# Redesigning a nanobody against an Alistipes DUF1573 protein

The surface this nanobody covers is made of short stretches of β-strand and their neighbouring loops, where charged side chains lie among nonpolar ones. It belongs to a DUF1573 domain-containing protein from an unclassified Alistipes. Every structure and outcome here is a computational prediction, and none comes from an experiment.

Target sequence: MHGSTDTLRFGRLGSGEIAVLRFQLENTSAKPLVILSTQRSCGCISLDHDAQPLAPGQARTLEMTFDSRGEYGWQLKRMDLILSGAQKPLRIFVEADIE

Starting nanobody sequence: QVQLVESGGGPVEAGGSLRLSCAASGRNLDRYSFAWFRQAPGKEREFLSVLYPGGDRYSIADSVKGRFTMSRDPAKITVYLQMNGLKPEDTAVYYCAAGVNGGGKGARKEERYDDWGQGTQVTVSS

This is the structural model for those sequences.
């Protein structure tokens, strides 16, 4: 897991928009990687994922969704991915500036 | 200047699906946002969605949340609007638009888009 994917920047959004950002999750370990669950700081963010293992060296495109209804100003949210074989969750921050 | 051609409209029964295509041509297509708008008879144009430069990020209006999604082909030549669960109130002319904008509430404003297609009709029967 690389720290360069630790913040997903949605940029400027108008309040009420449902924004989607596509990003890559790469398995840099020697074992198959499964996303077991997610924990989030806000119900306003969600991640599409399944239980299909990601083979070593492979990457998968995932979609993070930000529901900006009722949100204003600069926002920083957090999602932890609980991964198979990992001692620590993979923490992803979600940043947006809601107008 | 970008030239845009919409296709994929037509009649569809309520509950059905359509995928609209917007074929784009021009220079520096990577720098443009692409948006979908629609205009129902007697109504003003309504913002539906915008795909930002790079193609990794898009926004959908709340009114169509869960039913409409955007995508593009790998070459960034064609932008798609996938419409599911169609309702009679989705009947409209659908327009693709291109512009250079930075997001926020401005991305919803039709005057922020310089280039427009001729539109494709979607008619949803009950």
């Amino acid at each position: 897991m690389h720290g360069s994917t630790d913040t997903l920047r949605f940029g400027r959004l108008g309040s009420g928009e449902i924004a989607v950002l596509r990003f890559q999750l790469e398995n840099t370990s020697a074992k198959p990687l499964v996303i077991l669950s997610t924990q989030r700081s806000c119900g306003c963010i969600s991640l599409d994922h399944d239980a299909q293992p990601l083979a070593p060296g492979q990457a998968r495109t995932l979609e993070m969704t930000f529901d900006s209804r009722g949100e204003y100003g600069w926002q920083l949210k957090r999602m932890d991915l609980i991964l198979s074989g990992a001692q620590k969750p993979l923490r992803i921050f979600v940043e947006a500036d809601i107008e | 200047q970008v030239q845009l051609v919409e296709s994929g409209g037509g009649p569809v029964e309520a509950g059905g699906s359509l995928r609209l295509s917007c074929a784009a041509s021009g220079r520096n297509l990577d720098r443009y946002s692409f948006a979908w708008f629609r205009q129902a008879p007697g109504k003003e144009r309504e913002f539906l969605s915008v795909l930002y430069p790079g193609g990794d990020r898009y926004s959908i209006a709340d009114s169509v949340k869960g039913r409409f999604t955007m995508s593009r082909d790998p070459a960034k030549i064609t932008v798609y609007l996938q419409m599911n669960g169609l309702k009679p109130e989705d009947t409209a002319v659908y327009y693709c638009a291109a512009g250079v904008n930075g997001g926020g509430k401005g991305a919803r404003k039709e005057e922020r888009y310089d280039d427009w297609g001729q539109g494709t009709q979607v008619t949803v029967s009950s």

Numbering runs sequentially along each chain, with no antibody scheme. In the starting model, the nanobody's CDR2 and adjoining framework lie alongside a target strand: Asp56, Tyr58 and Ile60 form backbone hydrogen bonds with target Arg22, Val20 and Ile18, respectively. The CDR3 loop reaches target residues including Arg12, Glu17 and Glu99.

Each design makes one replacement in the best nanobody so far, called the baseline.

## Gly102→Lys

Does Gly102→Lys make a better, worse or equivalent binder? A better one, the prediction says. This CDR3 glycine only grazes target Arg12, and the lysine finds no steady partner, so direct contact does not explain the gain.

Elsewhere, nanobody Tyr52 gains a hydrogen bond to target Glu17, and nanobody Ile60 and Asp62 settle against target Ile18. Asp62 stops packing against target Arg69, and nanobody Arg108 lets go of target Gly14. The benefit may come from this rearrangement. Lys102 joins the baseline.

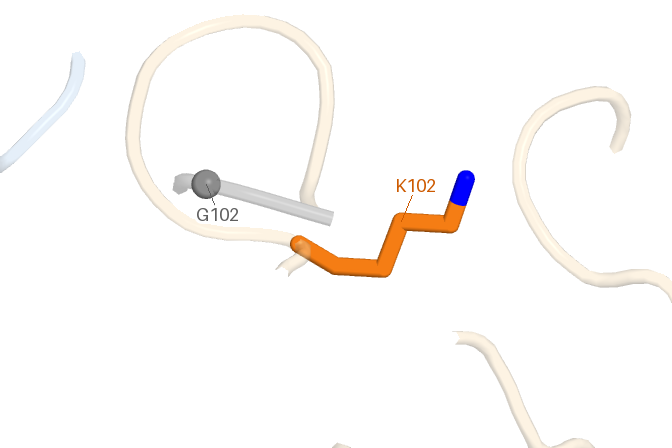
Gly102→Lys, with the old binder laid onto the new pose, the old residue gray and the new one orange; target residues, blue in close-ups, are too distant to appear here. Dashes in these pictures mark polar contacts in a single prediction; the discussion ignores those that don't recur across predictions.

## Arg57→Ile

Does Arg57→Ile strengthen the nanobody's hold? Yes, predicted binding is stronger. The CDR2 arginine rests against target Phe10 and Leu21 and hydrogen-bonds to the backbone of target Phe10 and Arg12. Isoleucine gives up those bonds but keeps the packing. A compact nonpolar side chain plausibly suits this greasy patch better, since it avoids the cost of drawing a charge out of water. Ile57 is carried forward.

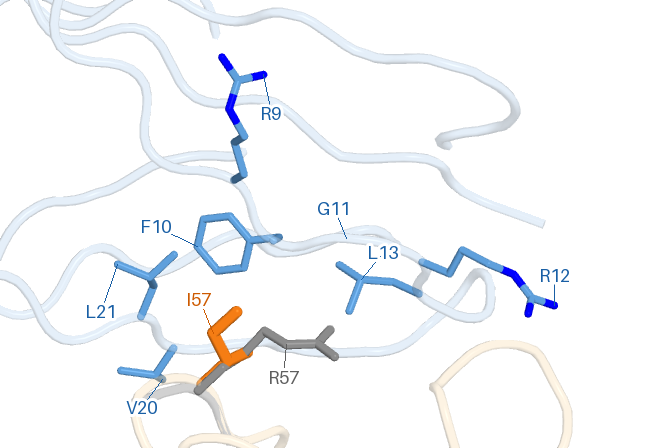
Arg57→Ile among target residues including Phe10, Arg12 and Leu21.

## Gly103→Gln

What happens to binding when the nanobody carries Gly103→Gln? It is expected to stay level. The CDR3 glycine brushes target Arg12, while glutamine makes no lasting contact, and nanobody Lys105 loses its packing against target Glu99. The added side chain seems to have little to do, and the baseline keeps glycine.

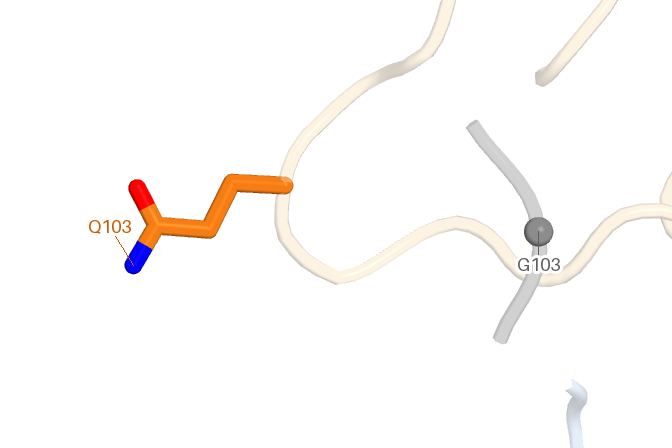
Gly103→Gln, with the old binder laid onto the new pose and no target residue near enough to draw.

## Lys105→Arg

After Lys105→Arg, how well does the nanobody bind? About as well as before, by prediction. In CDR3, lysine lies against target Glu99, whereas arginine only skims target Gly14 and Glu99. Both are positively charged, and the lysine's closer packing appears to matter little. The baseline is unchanged.

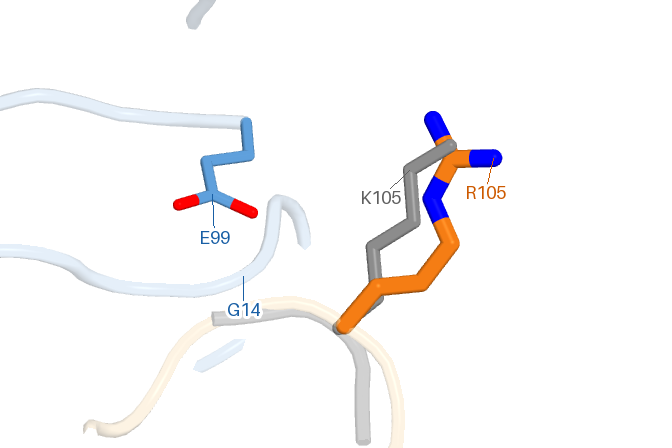
Lys105→Arg beside target Gly14 and Glu99.

## Ser59→Pro

Does Ser59→Pro give better affinity than the baseline has? No, predicted affinity is far poorer. This CDR2 serine hydrogen-bonds to target Glu17 and nestles against it. With proline, the nanobody cannot be placed reliably on the target. Proline lacks the hydroxyl, and its ring may also distort a stretch that pairs with the target's backbone. Serine stays.

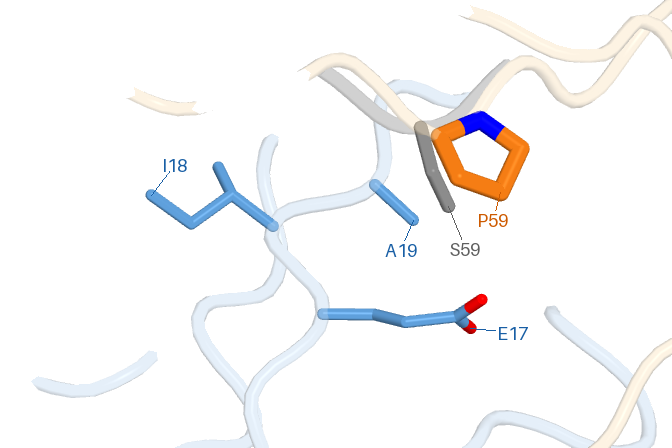
Ser59→Pro with target Glu17, Ile18 and Ala19.

## Ser59→Gly

Would you agree or disagree that Ser59→Gly improves on the baseline? Disagree: it is predicted to bind far worse. No trustworthy bound arrangement emerges, so there are no new contacts to inspect. Glycine cannot crowd anything, which points instead to the missing side-chain bond with target Glu17, or to a floppier backbone. The replacement is dropped.

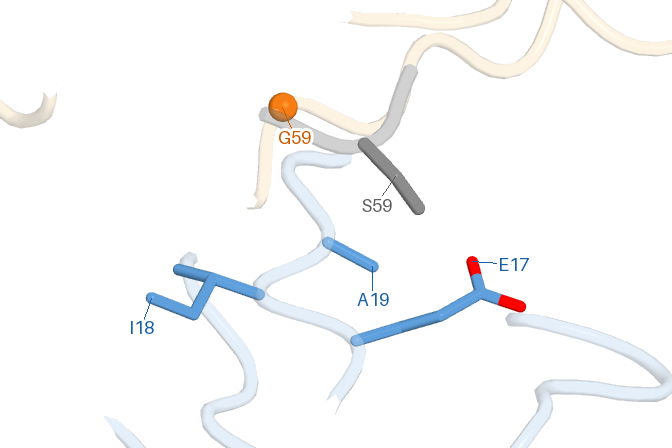
Ser59→Gly laid onto the earlier design's pose, near target Glu17, Ile18 and Ala19.

## Tyr58→Phe

Is the Tyr58→Phe design better, worse or equivalent? Its computed binding is equivalent. At this CDR2 position, both residues lie against target Val20 and Arg22 and make a backbone hydrogen bond with that valine. Phenylalanine lacks only the hydroxyl, which therefore looks dispensable. The baseline retains tyrosine.

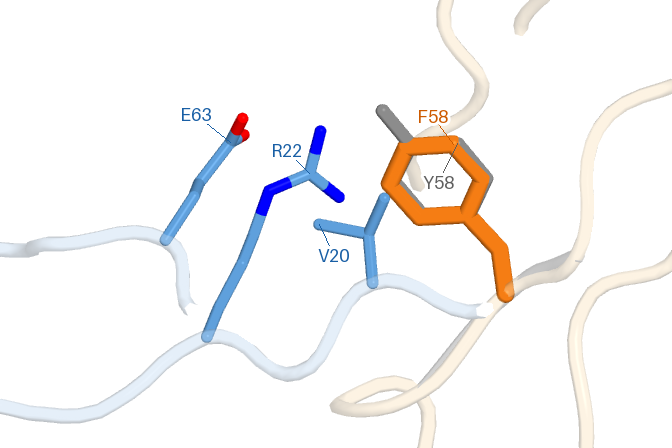
Tyr58→Phe beside target Val20, Arg22 and Glu63.

## Tyr52→Arg

Does Tyr52→Arg tighten the grip on the target? No, predicted binding becomes much weaker. The CDR2 tyrosine hydrogen-bonds to target Glu17. Arginine could in principle pair with that acid, yet the modelled complex has no dependable geometry. A long, flexible side chain may be a poor substitute for a hydroxyl held in place by a rigid ring. Tyr52 remains.

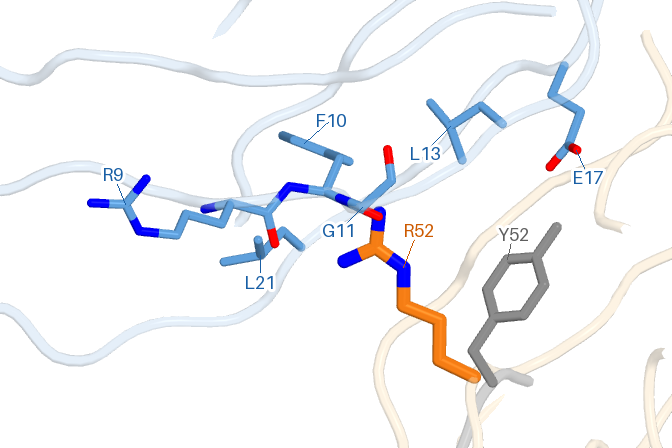
Tyr52→Arg laid onto the earlier design's pose, with target residues including Phe10, Leu13 and Glu17.

## Tyr58→Gln

What does Tyr58→Gln do to binding? Binding is predicted to deteriorate sharply. Tyrosine spreads its ring across target Val20 and Arg22, while the glutamine design has no convincing placement. Glutamine has the same backbone groups available for strand pairing, so the loss of the broad ring is the likelier cause. The baseline stands.

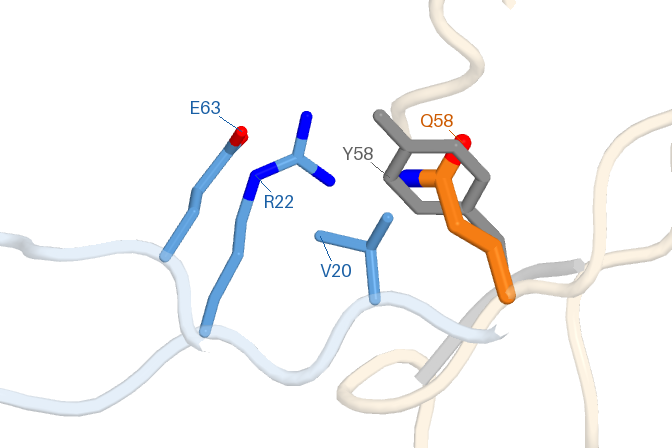
Tyr58→Gln laid onto the earlier design's pose, near target Val20, Arg22 and Glu63.

## Tyr58→Leu

How well does the nanobody bind after Tyr58→Leu? Far less well, according to the prediction. The tyrosine's contacts with target Val20 and Arg22 give way to a complex too uncertain to interpret. Leucine is nonpolar, as is the tolerated phenylalanine, so greasiness alone seems insufficient. A flat aromatic face may be what fits against both the valine and the arginine. Leucine is set aside.

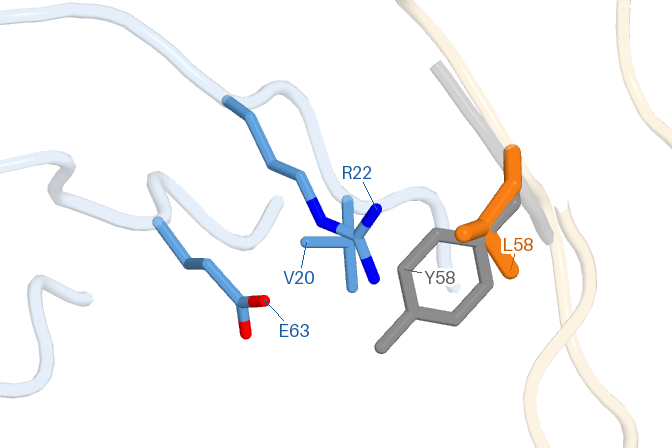
Tyr58→Leu with target Val20, Arg22 and Glu63.

## Ser59→Asn

Does Ser59→Asn raise affinity above the baseline's? No, computed affinity falls a long way, and the nanobody's position becomes uncertain. Asparagine can donate hydrogen bonds, but it is larger than serine and holds its polar group farther out. The contact with target Glu17 apparently depends on size and reach as well as polarity. Serine is kept.

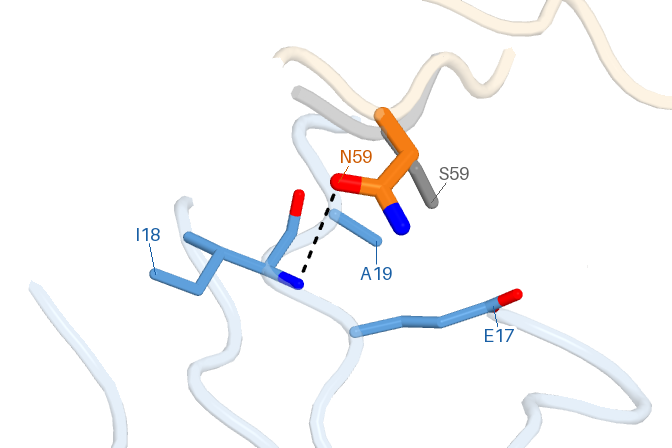
Ser59→Asn beside target Glu17, Ile18 and Ala19.

## Gly104→Arg

Would you agree or disagree that Gly104→Arg makes a better binder? Disagree: modelled binding is worse. This CDR3 glycine pairs backbone to backbone with target Arg12. Arginine still hydrogen-bonds to that residue's backbone, lies against target Leu13 and Glu17, and forms a salt bridge with the glutamate.

Farther off, nanobody Tyr58 gains a hydrogen bond to target Glu63, and nanobody Lys65 a salt bridge to target Asp67. However, target Arg22 loses its packing with Tyr58 and its hydrogen bond with nanobody Met70, and nanobody Lys105 no longer leans on target Glu99. The new contacts may come at the price of a poorer overall fit. Glycine stays.

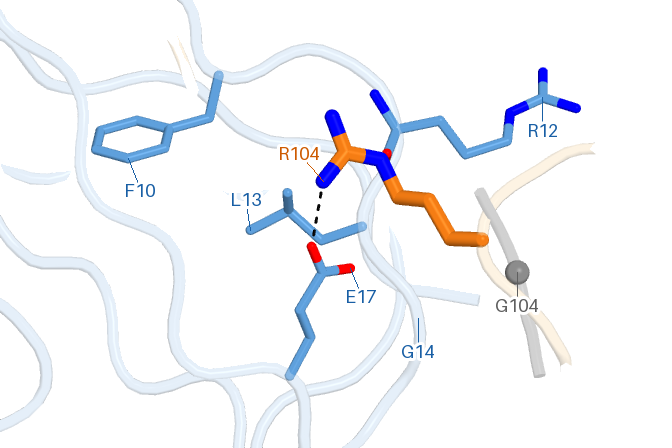
Gly104→Arg, with the old binder laid onto the new pose, near target Arg12, Leu13 and Glu17.

## Tyr58→Glu

Is a nanobody with Tyr58→Glu better, worse or equivalent? It is predicted to be a far worse binder. Although glutamate might pair with target Arg22, no reliable complex emerges. The replacement removes the ring and would bring a charge close to the nonpolar target Val20, either of which could hurt. It is not adopted.

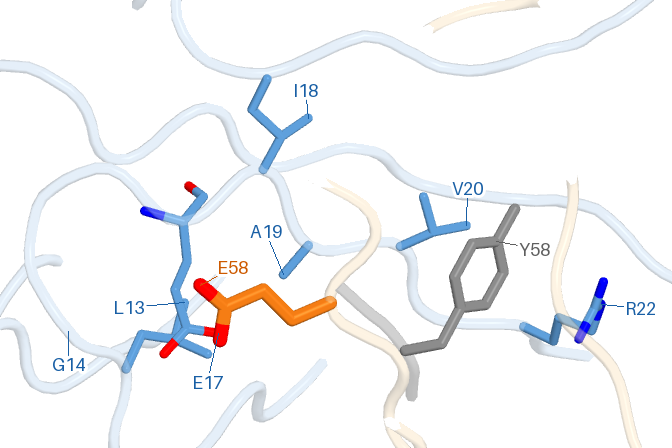
Tyr58→Glu laid onto the earlier design's pose, with target residues including Ile18, Val20 and Arg22.

## Ser59→Tyr

Does Ser59→Tyr strengthen the hold on the target? No, the predicted hold is much weaker. Serine fits closely against target Glu17, whereas the tyrosine design cannot be positioned with confidence. Tyrosine also has a hydroxyl, but carries it at the end of a bulky ring that probably cannot fit the same space. The baseline keeps serine.

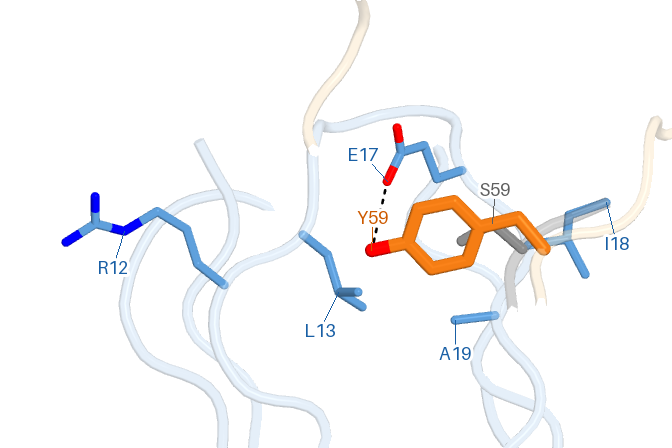
Ser59→Tyr among target Arg12, Leu13, Glu17, Ile18 and Ala19.

## Gly104→Lys

What happens to binding with Gly104→Lys? It is expected to deteriorate. The glycine's backbone pairing with target Arg12 is exchanged for a hydrogen bond to the backbone of target Phe10 and packing against target Arg12 and Leu13. As with arginine here, nanobody Tyr58 loses its packing against target Arg22, suggesting that a long side chain at 104 disturbs the fit elsewhere. Gly104 remains.

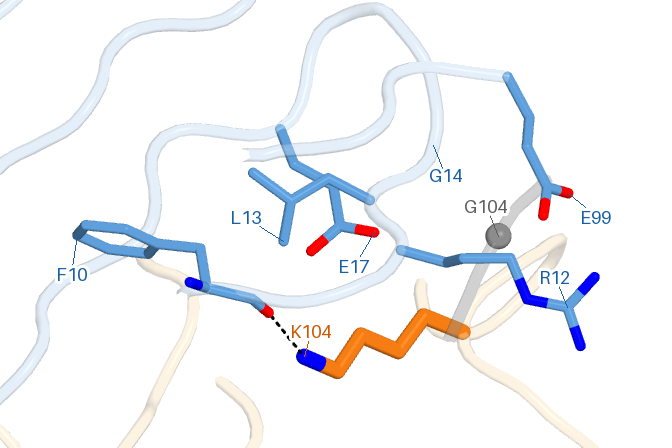
Gly104→Lys with target residues including Phe10, Arg12 and Leu13.

## Arg108→Leu

After Arg108→Leu, how well does the nanobody bind? Better than before, the prediction says. This CDR3 arginine forms a salt bridge with target Glu17 in the starting model, but has no stable contact in the current baseline. Leucine settles against that glutamate, while nanobody Lys105 loses its packing against target Glu99.

A glutamate has nonpolar carbons beneath its charged tip, and leucine may be making use of them. Leu108 enters the baseline.

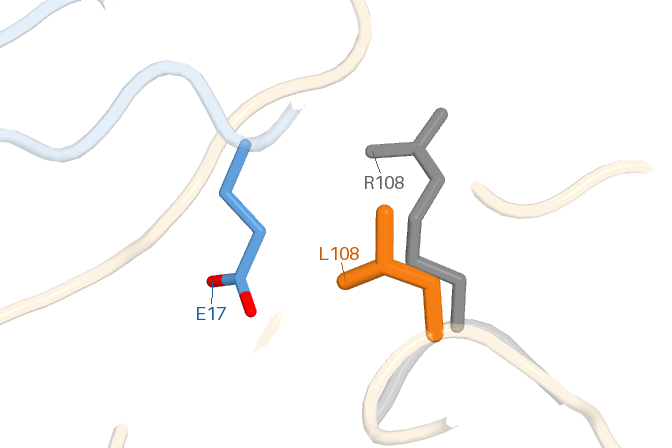
Arg108→Leu next to target Glu17.

## Ile57→Arg

Does Ile57→Arg offer better affinity than the baseline? No, predicted affinity is poorer. Restoring arginine brings back hydrogen bonds to the backbone of target Phe10 and Arg12, and both side chains touch target Phe10 and Leu21. Once more, the extra bonds seem not to repay the cost of a charge on this nonpolar patch. Isoleucine is retained.

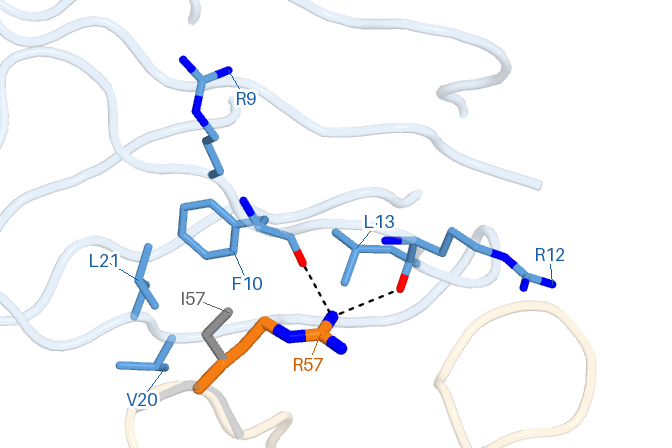
Ile57→Arg among target residues including Phe10, Arg12 and Leu21.

## Gly103→Gln

Would you agree or disagree that Gly103→Gln improves the current baseline? Disagree: computed binding is about equal. Where glycine only brushes target Arg12, glutamine now rests against it and hydrogen-bonds to the backbone of target Phe10. These added contacts bring no clear benefit, and they do not explain why the outcome is level. The baseline is unchanged.

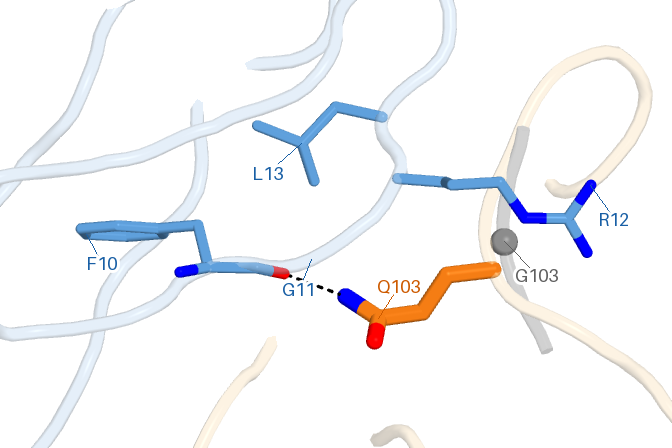
Gly103→Gln beside target Phe10, Gly11, Arg12 and Leu13.

## Tyr52→Ile

Does Tyr52→Ile leave the binder better, worse or equivalent? Far worse, by prediction, with no credible bound position. Isoleucine's side chain cannot supply the tyrosine's hydrogen bond to target Glu17. Like arginine, it lacks both the hydroxyl and the ring, so either loss could be responsible. Tyrosine stays.

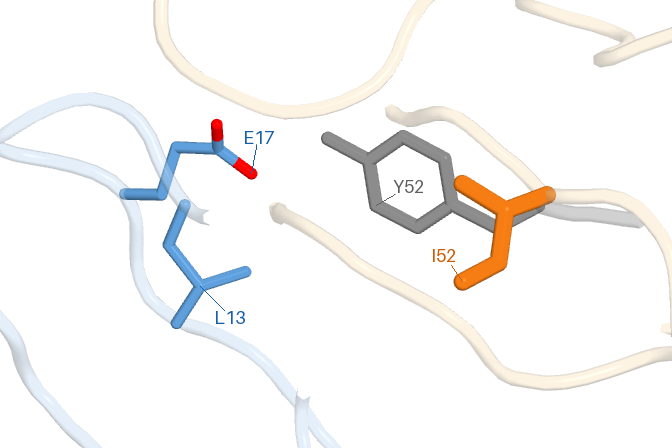
Tyr52→Ile laid onto the earlier design's pose, near target Leu13 and Glu17.

## The resulting nanobody

The best design overall carries Gly102→Lys, Arg57→Ile and Arg108→Leu. It is predicted to bind far better than the starting nanobody, and its interface is modelled with confidence.

Final sequence: QVQLVESGGGPVEAGGSLRLSCAASGRNLDRYSFAWFRQAPGKEREFLSVLYPGGDIYSIADSVKGRFTMSRDPAKITVYLQMNGLKPEDTAVYYCAAGVNKGGKGALKEERYDDWGQGTQVTVSS

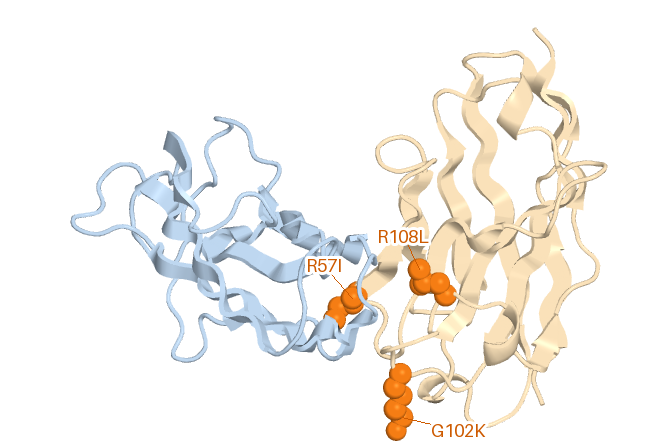
The whole final complex, with the target pale blue, the nanobody pale orange and the side chains that differ from the start as orange spheres.

## What this target wants from a binder

The predictions favor a nanobody that pairs its backbone with the target's, through positions 56, 58 and 60 along target Arg22, Val20 and Ile18, and through position 104 at target Arg12. Along that seam, they prefer nonpolar isoleucine to arginine at 57, against target Phe10 and Leu21. At 58 they favor an aromatic ring: tyrosine and phenylalanine both serve, while leucine, glutamine and glutamate are heavily penalized.

Around target Glu17, the favored arrangement combines hydrogen bonds from nanobody Tyr52 and Ser59 with packing from Leu108. Every replacement tried at 52 or 59 sharply lowers predicted binding, so both are best left alone.

In CDR3, the predictions favor lysine over glycine at 102, apparently for indirect reasons, and are indifferent to glutamine at 103 or arginine at 105. At 104 they favor keeping glycine and avoiding long, positively charged side chains, even when those make new contacts with the target.